Engineer: The target is a PadR N-terminal domain-containing transcription regulator from Bacillota: MAREKFQTLTEQMFYILLCLQSECYGMDIMEKVRTMTNERVSVGPGTLYNLLESFVKAGMICETKVEGRRRNYLITDTGMQALETEYQRLTALTADYRQYVVSKGGHSDENNKTQI

The starting design is a 90-residue minibinder: SLEELMAQLTPENELEAEFALVRALHEVTFRWRQGDRSLPTADVETVFGDTETLMERFRGRPEFEVQYRVLEGYRDSLRRILAAQAAAAQ

Folding the sequences together gives this model.
Amino acid sequence: MAREKFQTLTEQMFYILLCLQSECYGMDIMEKVRTMTNERVSVGPGTLYNLLESFVKAGMICETKVEGRRRNYLITDTGMQALETEYQRLTALTADYRQYVVSKGGHSDENNKTQI
Amino acid sequence: SLEELMAQLTPENELEAEFALVRALHEVTFRWRQGDRSLPTADVETVFGDTETLMERFRGRPEFEVQYRVLEGYRDSLRRILAAQAAAAQ
Repeated sequence: MAREKFQTLTEQMFYILLCLQSECYGMDIMEKVRTMTNERVSVGPGTLYNLLESFVKAGMICETKVEGRRRNYLITDTGMQALETEYQRLTALTADYRQYVVSKGGHSDENNKTQI
Repeated sequence: SLEELMAQLTPENELEAEFALVRALHEVTFRWRQGDRSLPTADVETVFGDTETLMERFRGRPEFEVQYRVLEGYRDSLRRILAAQAAAAQ
């Protein structure tokens, strides 16, 4: 098992977990990620199912009993905590960019932060 | 239904019961995170009891270690919710 310090979320992992705040078929997740990110993020089928298996093993999502070849997934409280931890990390990252790039530029150009 | 599954747990349905319980736990914890303080304490106590029941059933079974840990996390969250509800009722 990987150590906990190596459990930052890739962008694909982050959006998969966001999608699974609602119960969802595995096959539907790819389209939901594409739609919610306006096509910025995509996940291929092989990568998706490898990530889902890893999330189940880590207790971050729960899966339904297999009914034929269909499985539903839902995020657990552990998965929600991982999302919150990653959100906090990203918040710090963007704040640093604002401090060391935007503010350092010598211009008070704050107008684009909420629209990008 | 969760109620029906929990009333007659069997080796054949225990994973189905676990998922049905996670579904209910997710709804309770989601509503609480959104600030919904209208959750009846009795409903929270019911899923808390179901959580403990399935935890005891899975305890010591290596094939269900992940399920046990998931439910343990929810039990801890429900304890905090119940404590907050008790404080508000003072």

How does it sit?

Analyst: It leans on the target with two helices. From helix 2, Phe19 and Val22 lie against target Cys62, Arg23 and Arg33 form salt bridges with target Glu23 and Asp77, and His26 hydrogen-bonds to the backbone of target Gln21. From helix 4, Val70, Tyr74 and Ser77 cover target Gly59, Thr76 and Asp77. All structures and outcomes here are computed, and none is measured.

Engineer: Binder Glu18 only grazes target Cys62. True or false: with phenylalanine in place of Glu18, the binder no longer binds as well as the starting design.

Analyst: False; it is predicted to bind better, and the change is kept. The ring rests against target Cys62, whose nonpolar side chain probably suits it better than a carboxylate.

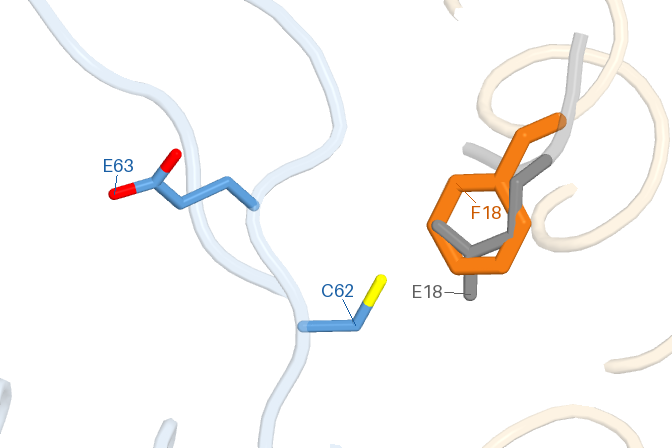
Phenylalanine (orange) in place of Glu18 (gray), with target Cys62 and Glu63 (blue). Dashes in these pictures mark polar contacts in a single prediction; some don't hold up in repeat predictions, and the text doesn't count them.

Engineer: Binder Arg80 brushes target Asp77 and Gln81. Can asparagine in place of Arg80 be regarded as beneficial?

Analyst: No, it is inconsequential in the prediction, so Arg80 stays. Asparagine makes no lasting contact and binder Arg23 comes off target Thr64, but neither loss seems to matter much.

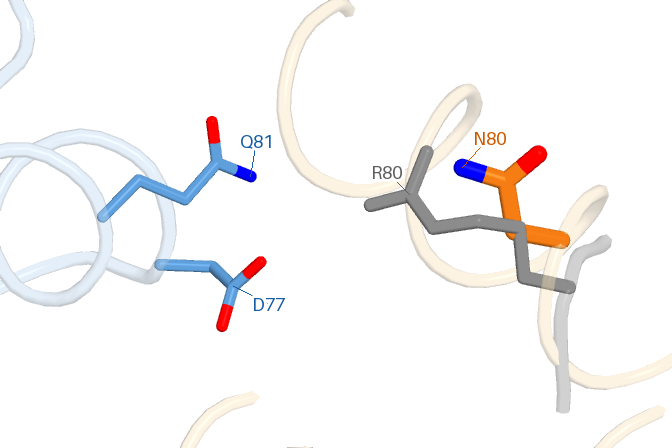
Asparagine in place of Arg80, with target Asp77 and Gln81.

Engineer: Binder Arg33 now forms salt bridges with target Asp77 and Glu84 and lies against Met80. Say what asparagine in place of Arg33 does to the interaction.

Analyst: It loosens the modelled interaction, so Arg33 stays. Asparagine scarcely reaches target Asp77. Spanning those two acids probably takes a long, positive side chain.

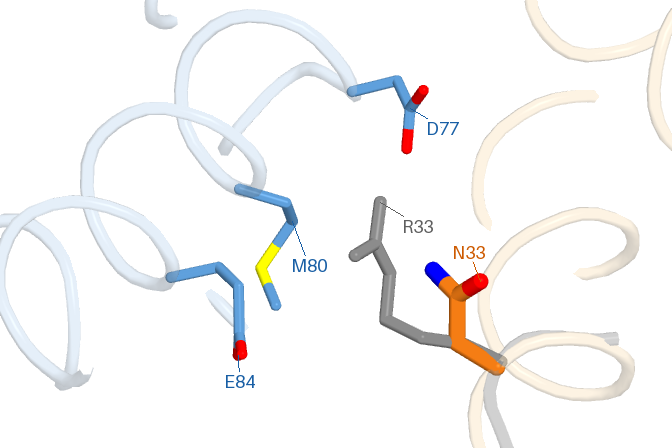
Asparagine in place of Arg33, with target Asp77, Met80 and Glu84.

Engineer: Binder Phe19 rests on target Glu63 and Thr64, and Gly73 skims target Thr78. With leucine in place of Phe19 and alanine in place of Gly73, is the candidate stronger or weaker than the best design so far?

Analyst: Stronger, by prediction, and both changes carry forward. Leu19 keeps only target Thr64, while Ala73 lightly meets target Asp77 and Thr78. Binder Arg33 loses its bridge to target Glu84, and Val66 its packing against target Val56. The contacts don't explain the gain. Alanine may steady the helix, but neither change can be credited alone.

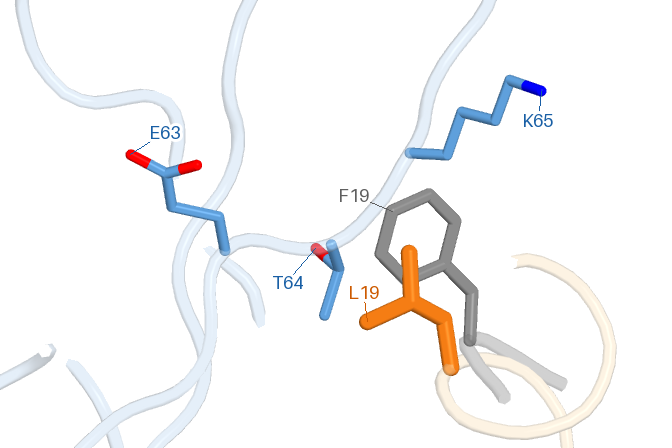
Leucine in place of Phe19, with target Glu63, Thr64 and Lys65.

Engineer: Binder Tyr74 covers target Thr76 and Asp77 and hydrogen-bonds to the latter's backbone. Binder Ser77 also bonds to that aspartate. True or false: with asparagine in place of both Tyr74 and Ser77, binding falls below the best design so far.

Analyst: True, it is predicted to bind far less well, and the pair is dropped. No reliable bound arrangement emerges, perhaps because both holds on target Asp77 are disturbed together.

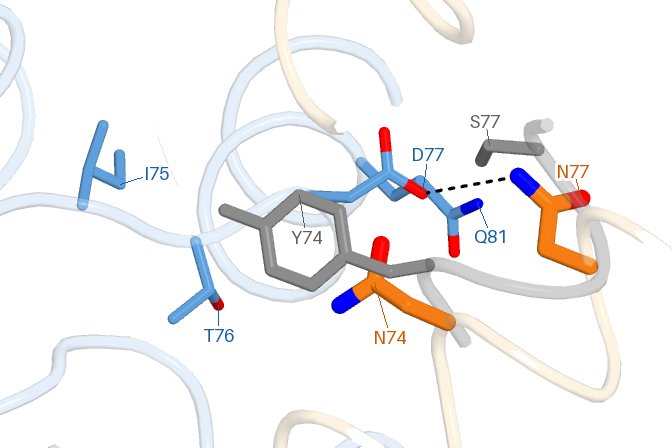
Asparagine in place of both Tyr74 and Ser77, with target Ile75, Thr76, Asp77 and Gln81.

Engineer: Can glutamine in place of Tyr74 alone, over the same target Thr76 and Asp77, be regarded as beneficial?

Analyst: No, it is computed to be detrimental, so Tyr74 stays. Glutamine finds no stable contact, and binder His26 loses a hydrogen bond to the backbone of target Ile75. A flexible amide apparently cannot replace the ring's broad surface.

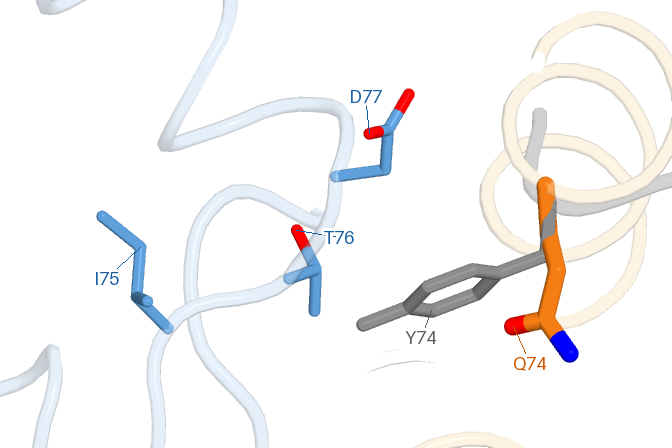
Glutamine in place of Tyr74, with target Ile75, Thr76 and Asp77.

Engineer: Binder Arg23 pairs with target Glu23 and bonds to the backbone of Lys65. Binder His26 bonds to the backbones of target Gln21 and Ile75, nestling against Gln21 and Leu74. Say what asparagine in place of Arg23 with tyrosine in place of His26 does.

Analyst: It greatly loosens the predicted interaction, and neither is kept. The binder cannot be placed with confidence. Asparagine lacks the charge and tyrosine may be too large, but their effects cannot be separated.

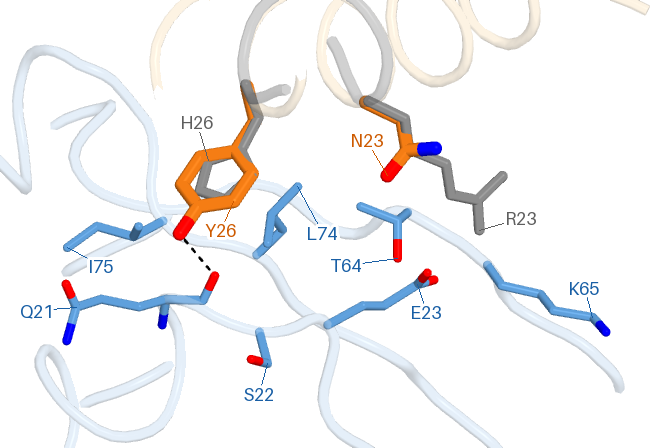
Asparagine in place of Arg23 and tyrosine in place of His26, with target Gln21, Glu23, Lys65, Leu74 and Ile75.

Engineer: Binder Leu39 and Phe64 sit in loops, without lasting target contact. Does isoleucine in place of Leu39 with methionine in place of Phe64 make a stronger binder or a weaker one?

Analyst: Neither; it is expected to bind equivalently, and the best design so far stands. The new residues also stay off the target, which is probably why.

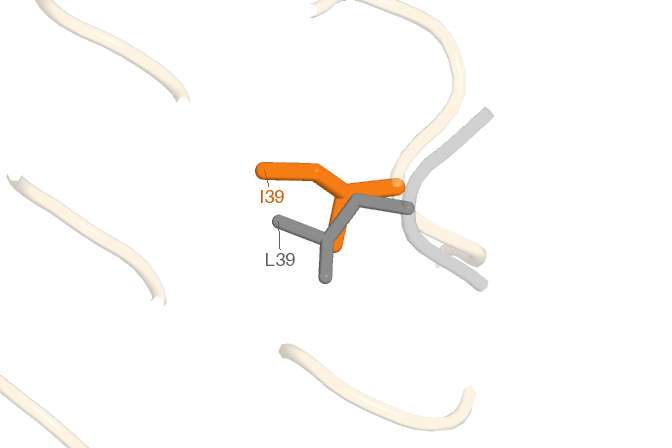
Isoleucine in place of Leu39, with no target residue close enough to draw.

Engineer: True or false: with histidine in place of Arg23, the partner of target Glu23 and Lys65, the binder no longer binds as well.

Analyst: False; it is predicted to bind about as well, and Arg23 stays. Histidine hydrogen-bonds to target Glu23 and lies against it and Thr64, which plausibly compensates for the salt bridge.

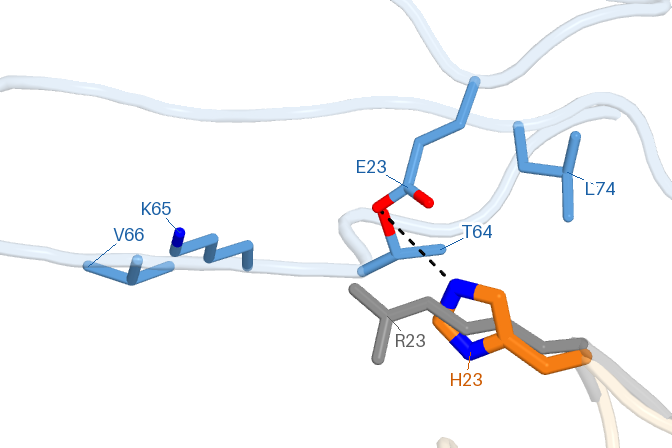
Histidine in place of Arg23, with target Glu23, Thr64 and Lys65.

Engineer: Take glutamate in place of Arg23 and isoleucine in place of His26, where the old residues hold target Glu23 and the backbone at Lys65, Gln21 and Ile75. Is that beneficial?

Analyst: No, it is highly detrimental in the prediction and is set aside. There is no trustworthy complex to inspect. Glutamate may repel target Glu23, and isoleucine's side chain cannot hydrogen-bond; either could be responsible.

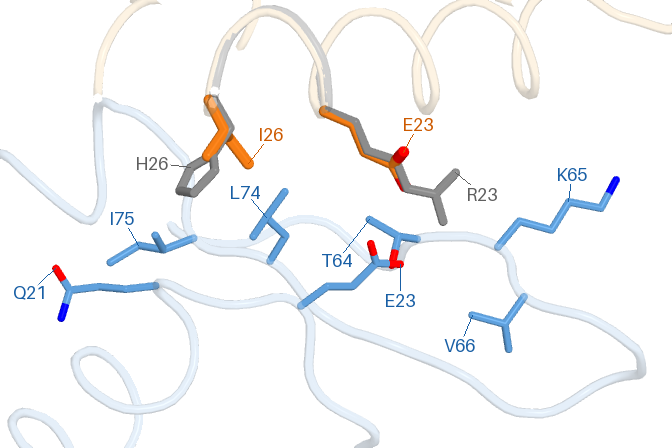
Glutamate in place of Arg23 and isoleucine in place of His26, laid onto the earlier design's pose, with target Gln21, Glu23, Lys65 and Ile75.

Engineer: Binder Val66 just reaches target Val56, Lys57 and Gly59. Say what leucine in place of Val66 does.

Analyst: Nothing notable; the modelled interaction holds, and Val66 stays. Leucine settles against target Val56, but that packing seems to add little.

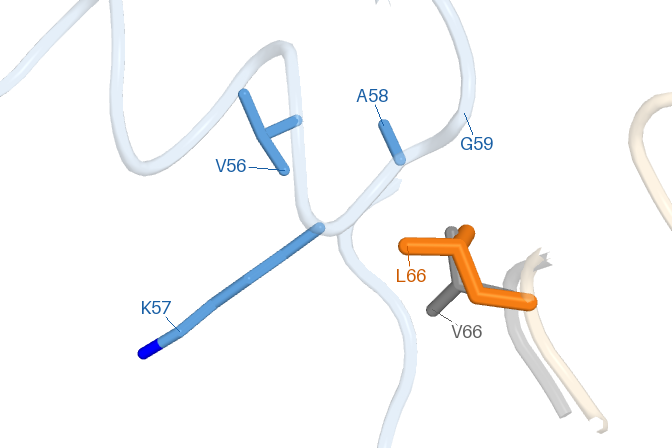
Leucine in place of Val66, with target Val56, Lys57, Ala58 and Gly59.

Engineer: Binder Val22 sits against target Cys62. Which better describes the candidate with arginine in place of Val22: stronger or weaker?

Analyst: Far weaker, as predicted, so it is not kept. It has no dependable docked position. A long, charged side chain probably cannot be buried at this nonpolar spot.

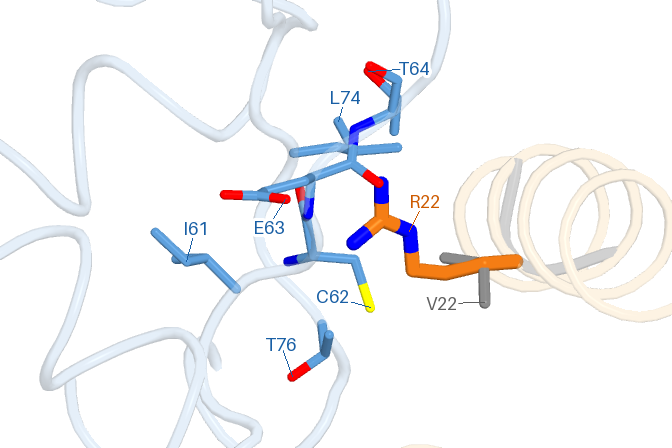
Arginine in place of Val22, laid onto the earlier design's pose, with target Cys62, Thr64, Leu74 and Thr76.

Engineer: True or false: with leucine in place of Val22, at that same contact with target Cys62, the binder binds less well.

Analyst: False; computed binding is about equal, and Val22 stays. Leucine keeps the contact, although binder His26 loses its bond to target Ile75. The site appears to tolerate a slightly larger nonpolar group.

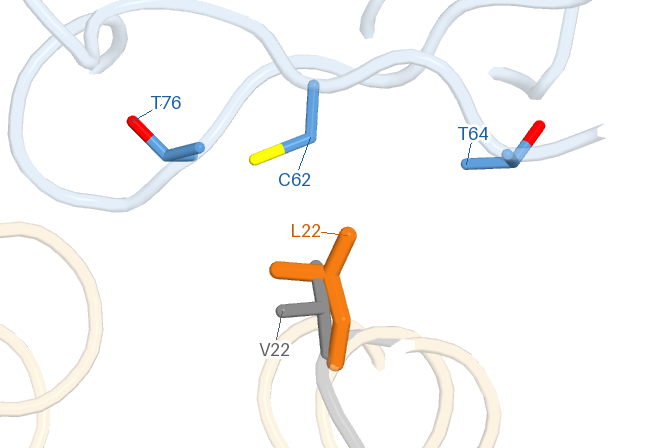
Leucine in place of Val22, with target Cys62, Thr64 and Thr76.

Engineer: Binder Arg69 grazes target Lys57 and Ala58. Can glutamate in place of Arg69 be regarded as beneficial?

Analyst: No, it is predicted to be inconsequential, so Arg69 remains. Glutamate only brushes target Thr78. With contacts this light, charge seems to count for little.

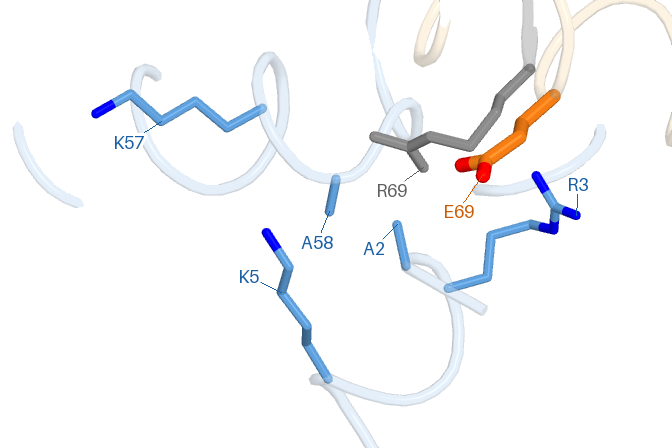
Glutamate in place of Arg69, with target Lys57 and Ala58 among the residues drawn.

Engineer: Say what isoleucine in place of His26 does alone, where histidine meets target Gln21, Leu74 and Ile75.

Analyst: It sharply loosens the predicted interaction, so His26 stays. No convincing placement remains, even with binder Arg23 intact. The likely cost is histidine's hydrogen bonds to the target backbone, which a hydrocarbon side chain cannot supply.

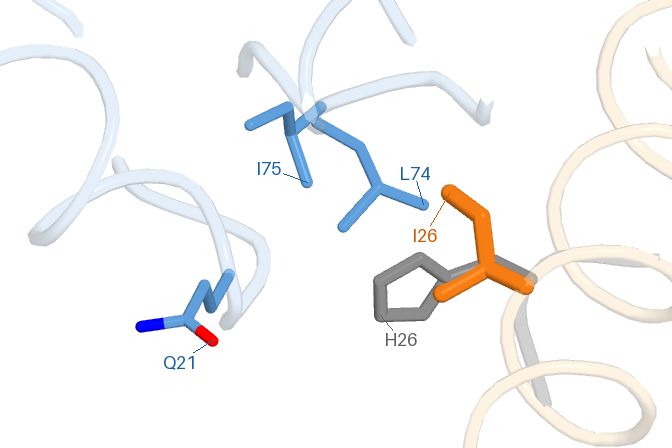
Isoleucine in place of His26, laid onto the earlier design's pose, with target Gln21, Leu74 and Ile75.

Engineer: Binder Ala73 lightly meets target Asp77 and Thr78. Is the candidate with leucine in place of Ala73 stronger or weaker than the best design so far?

Analyst: Weaker in the prediction, so Ala73 stays. Leucine presses on target Gly59 and Thr78, binder Thr29 and Ser77 gain packing against target Asp77, and Arg33 regains target Glu84. However, binder Val70 comes off target Gly59 and Thr76, and His26 loses its packing against target Gln21. The bulk may shift the binder away from more valuable contacts.

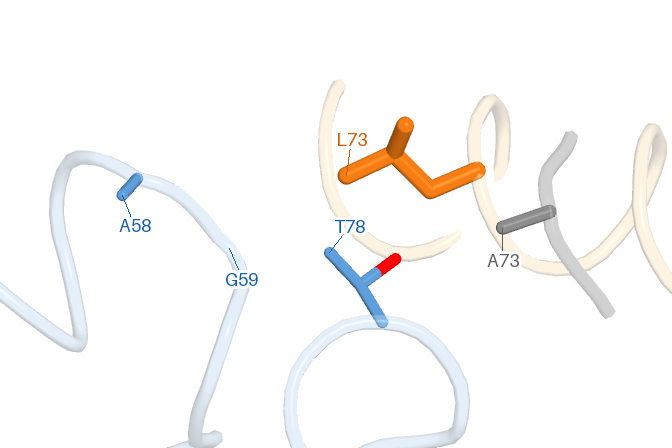
Leucine in place of Ala73, with target Ala58, Gly59 and Thr78.

Engineer: Binder Val70 rests on target Gly59, Cys62 and Thr76, while Arg23 holds target Glu23 and Lys65. True or false: with glutamate in place of Arg23 and alanine in place of Val70, binding suffers.

Analyst: True, predicted binding is much poorer, and both are dropped. The complex is too uncertain to read. Charge repulsion and lost packing could each contribute.

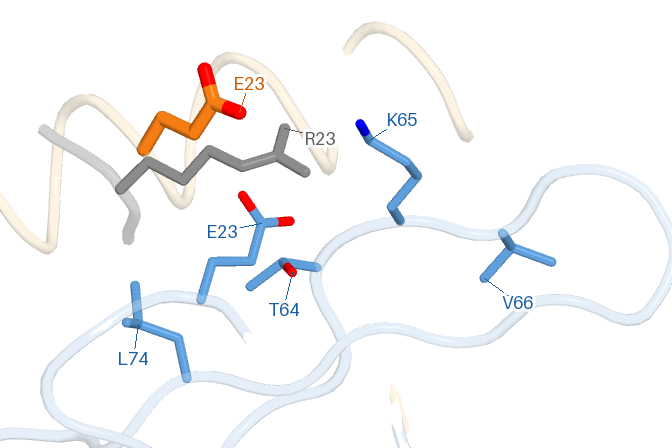
Glutamate in place of Arg23, with target Glu23, Thr64 and Lys65.

Engineer: Can serine in place of Arg23 alone, facing the same target Glu23 and Lys65, be considered beneficial?

Analyst: No, it is computed to be severely detrimental, so Arg23 stays. Serine makes no persistent contact. Since histidine is tolerated, the need is probably to reach and bond with target Glu23, with or without a full charge.

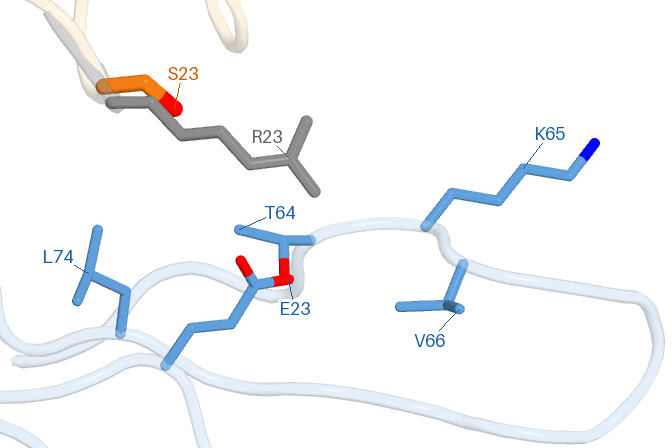
Serine in place of Arg23, with target Glu23, Thr64 and Lys65.

Engineer: Binder Phe30 has no stable contact with the target. Say what glutamine in place of Phe30 does.

Analyst: It tightens the predicted interaction and is kept. Glutamine hydrogen-bonds to target Gln21 and lies against Met80. Its amide seems to give target Gln21 a partner that the ring cannot offer.

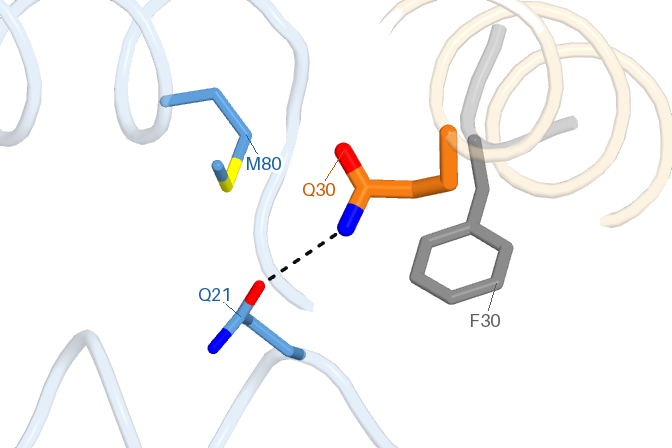
Glutamine in place of Phe30, with target Gln21 and Met80.

Engineer: Which design is best overall?

Analyst: The one carrying Phe18, Leu19, Gln30 and Ala73. It is predicted to bind far better than the start, with a confidently modelled interface: SLEELMAQLTPENELEAFLALVRALHEVTQRWRQGDRSLPTADVETVFGDTETLMERFRGRPEFEVQYRVLEAYRDSLRRILAAQAAAAQ

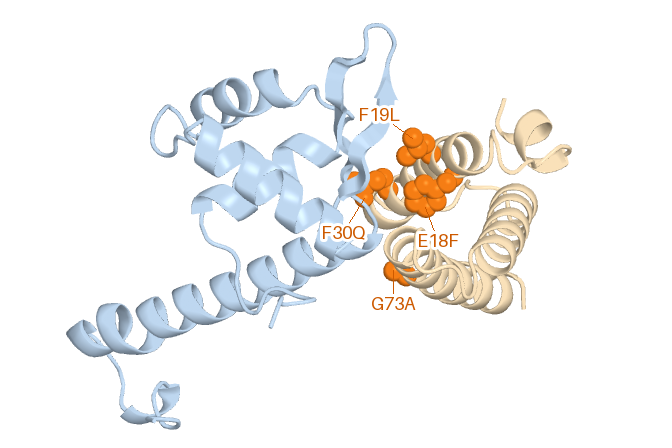
The final complex, with the target pale blue, the binder pale orange and side chains that differ from the start as orange spheres.

Engineer: What does this target want from a binder?

Analyst: On binder helix 2, the predictions favor nonpolar cover for target Cys62, with phenylalanine at 18 and valine or leucine at 22. Polar partners follow: arginine or histidine at 23 for target Glu23, histidine at 26 for the target backbone, glutamine at 30 for target Gln21, and arginine at 33 for target Asp77 and Glu84.

On helix 4, they favor tyrosine at 74 over target Thr76 and Asp77, and a small residue at 73, where alanine's gain is seen only together with binder Leu19. Binder Val70 and Ser77 look worth keeping, though neither is changed alone.

They disfavor arginine at binder position 22, a side chain as short as serine at 23, isoleucine at 26, asparagine at 33, bulk at 73 and loss of the ring at 74. Added contacts appear to help only when the central ones stay seated.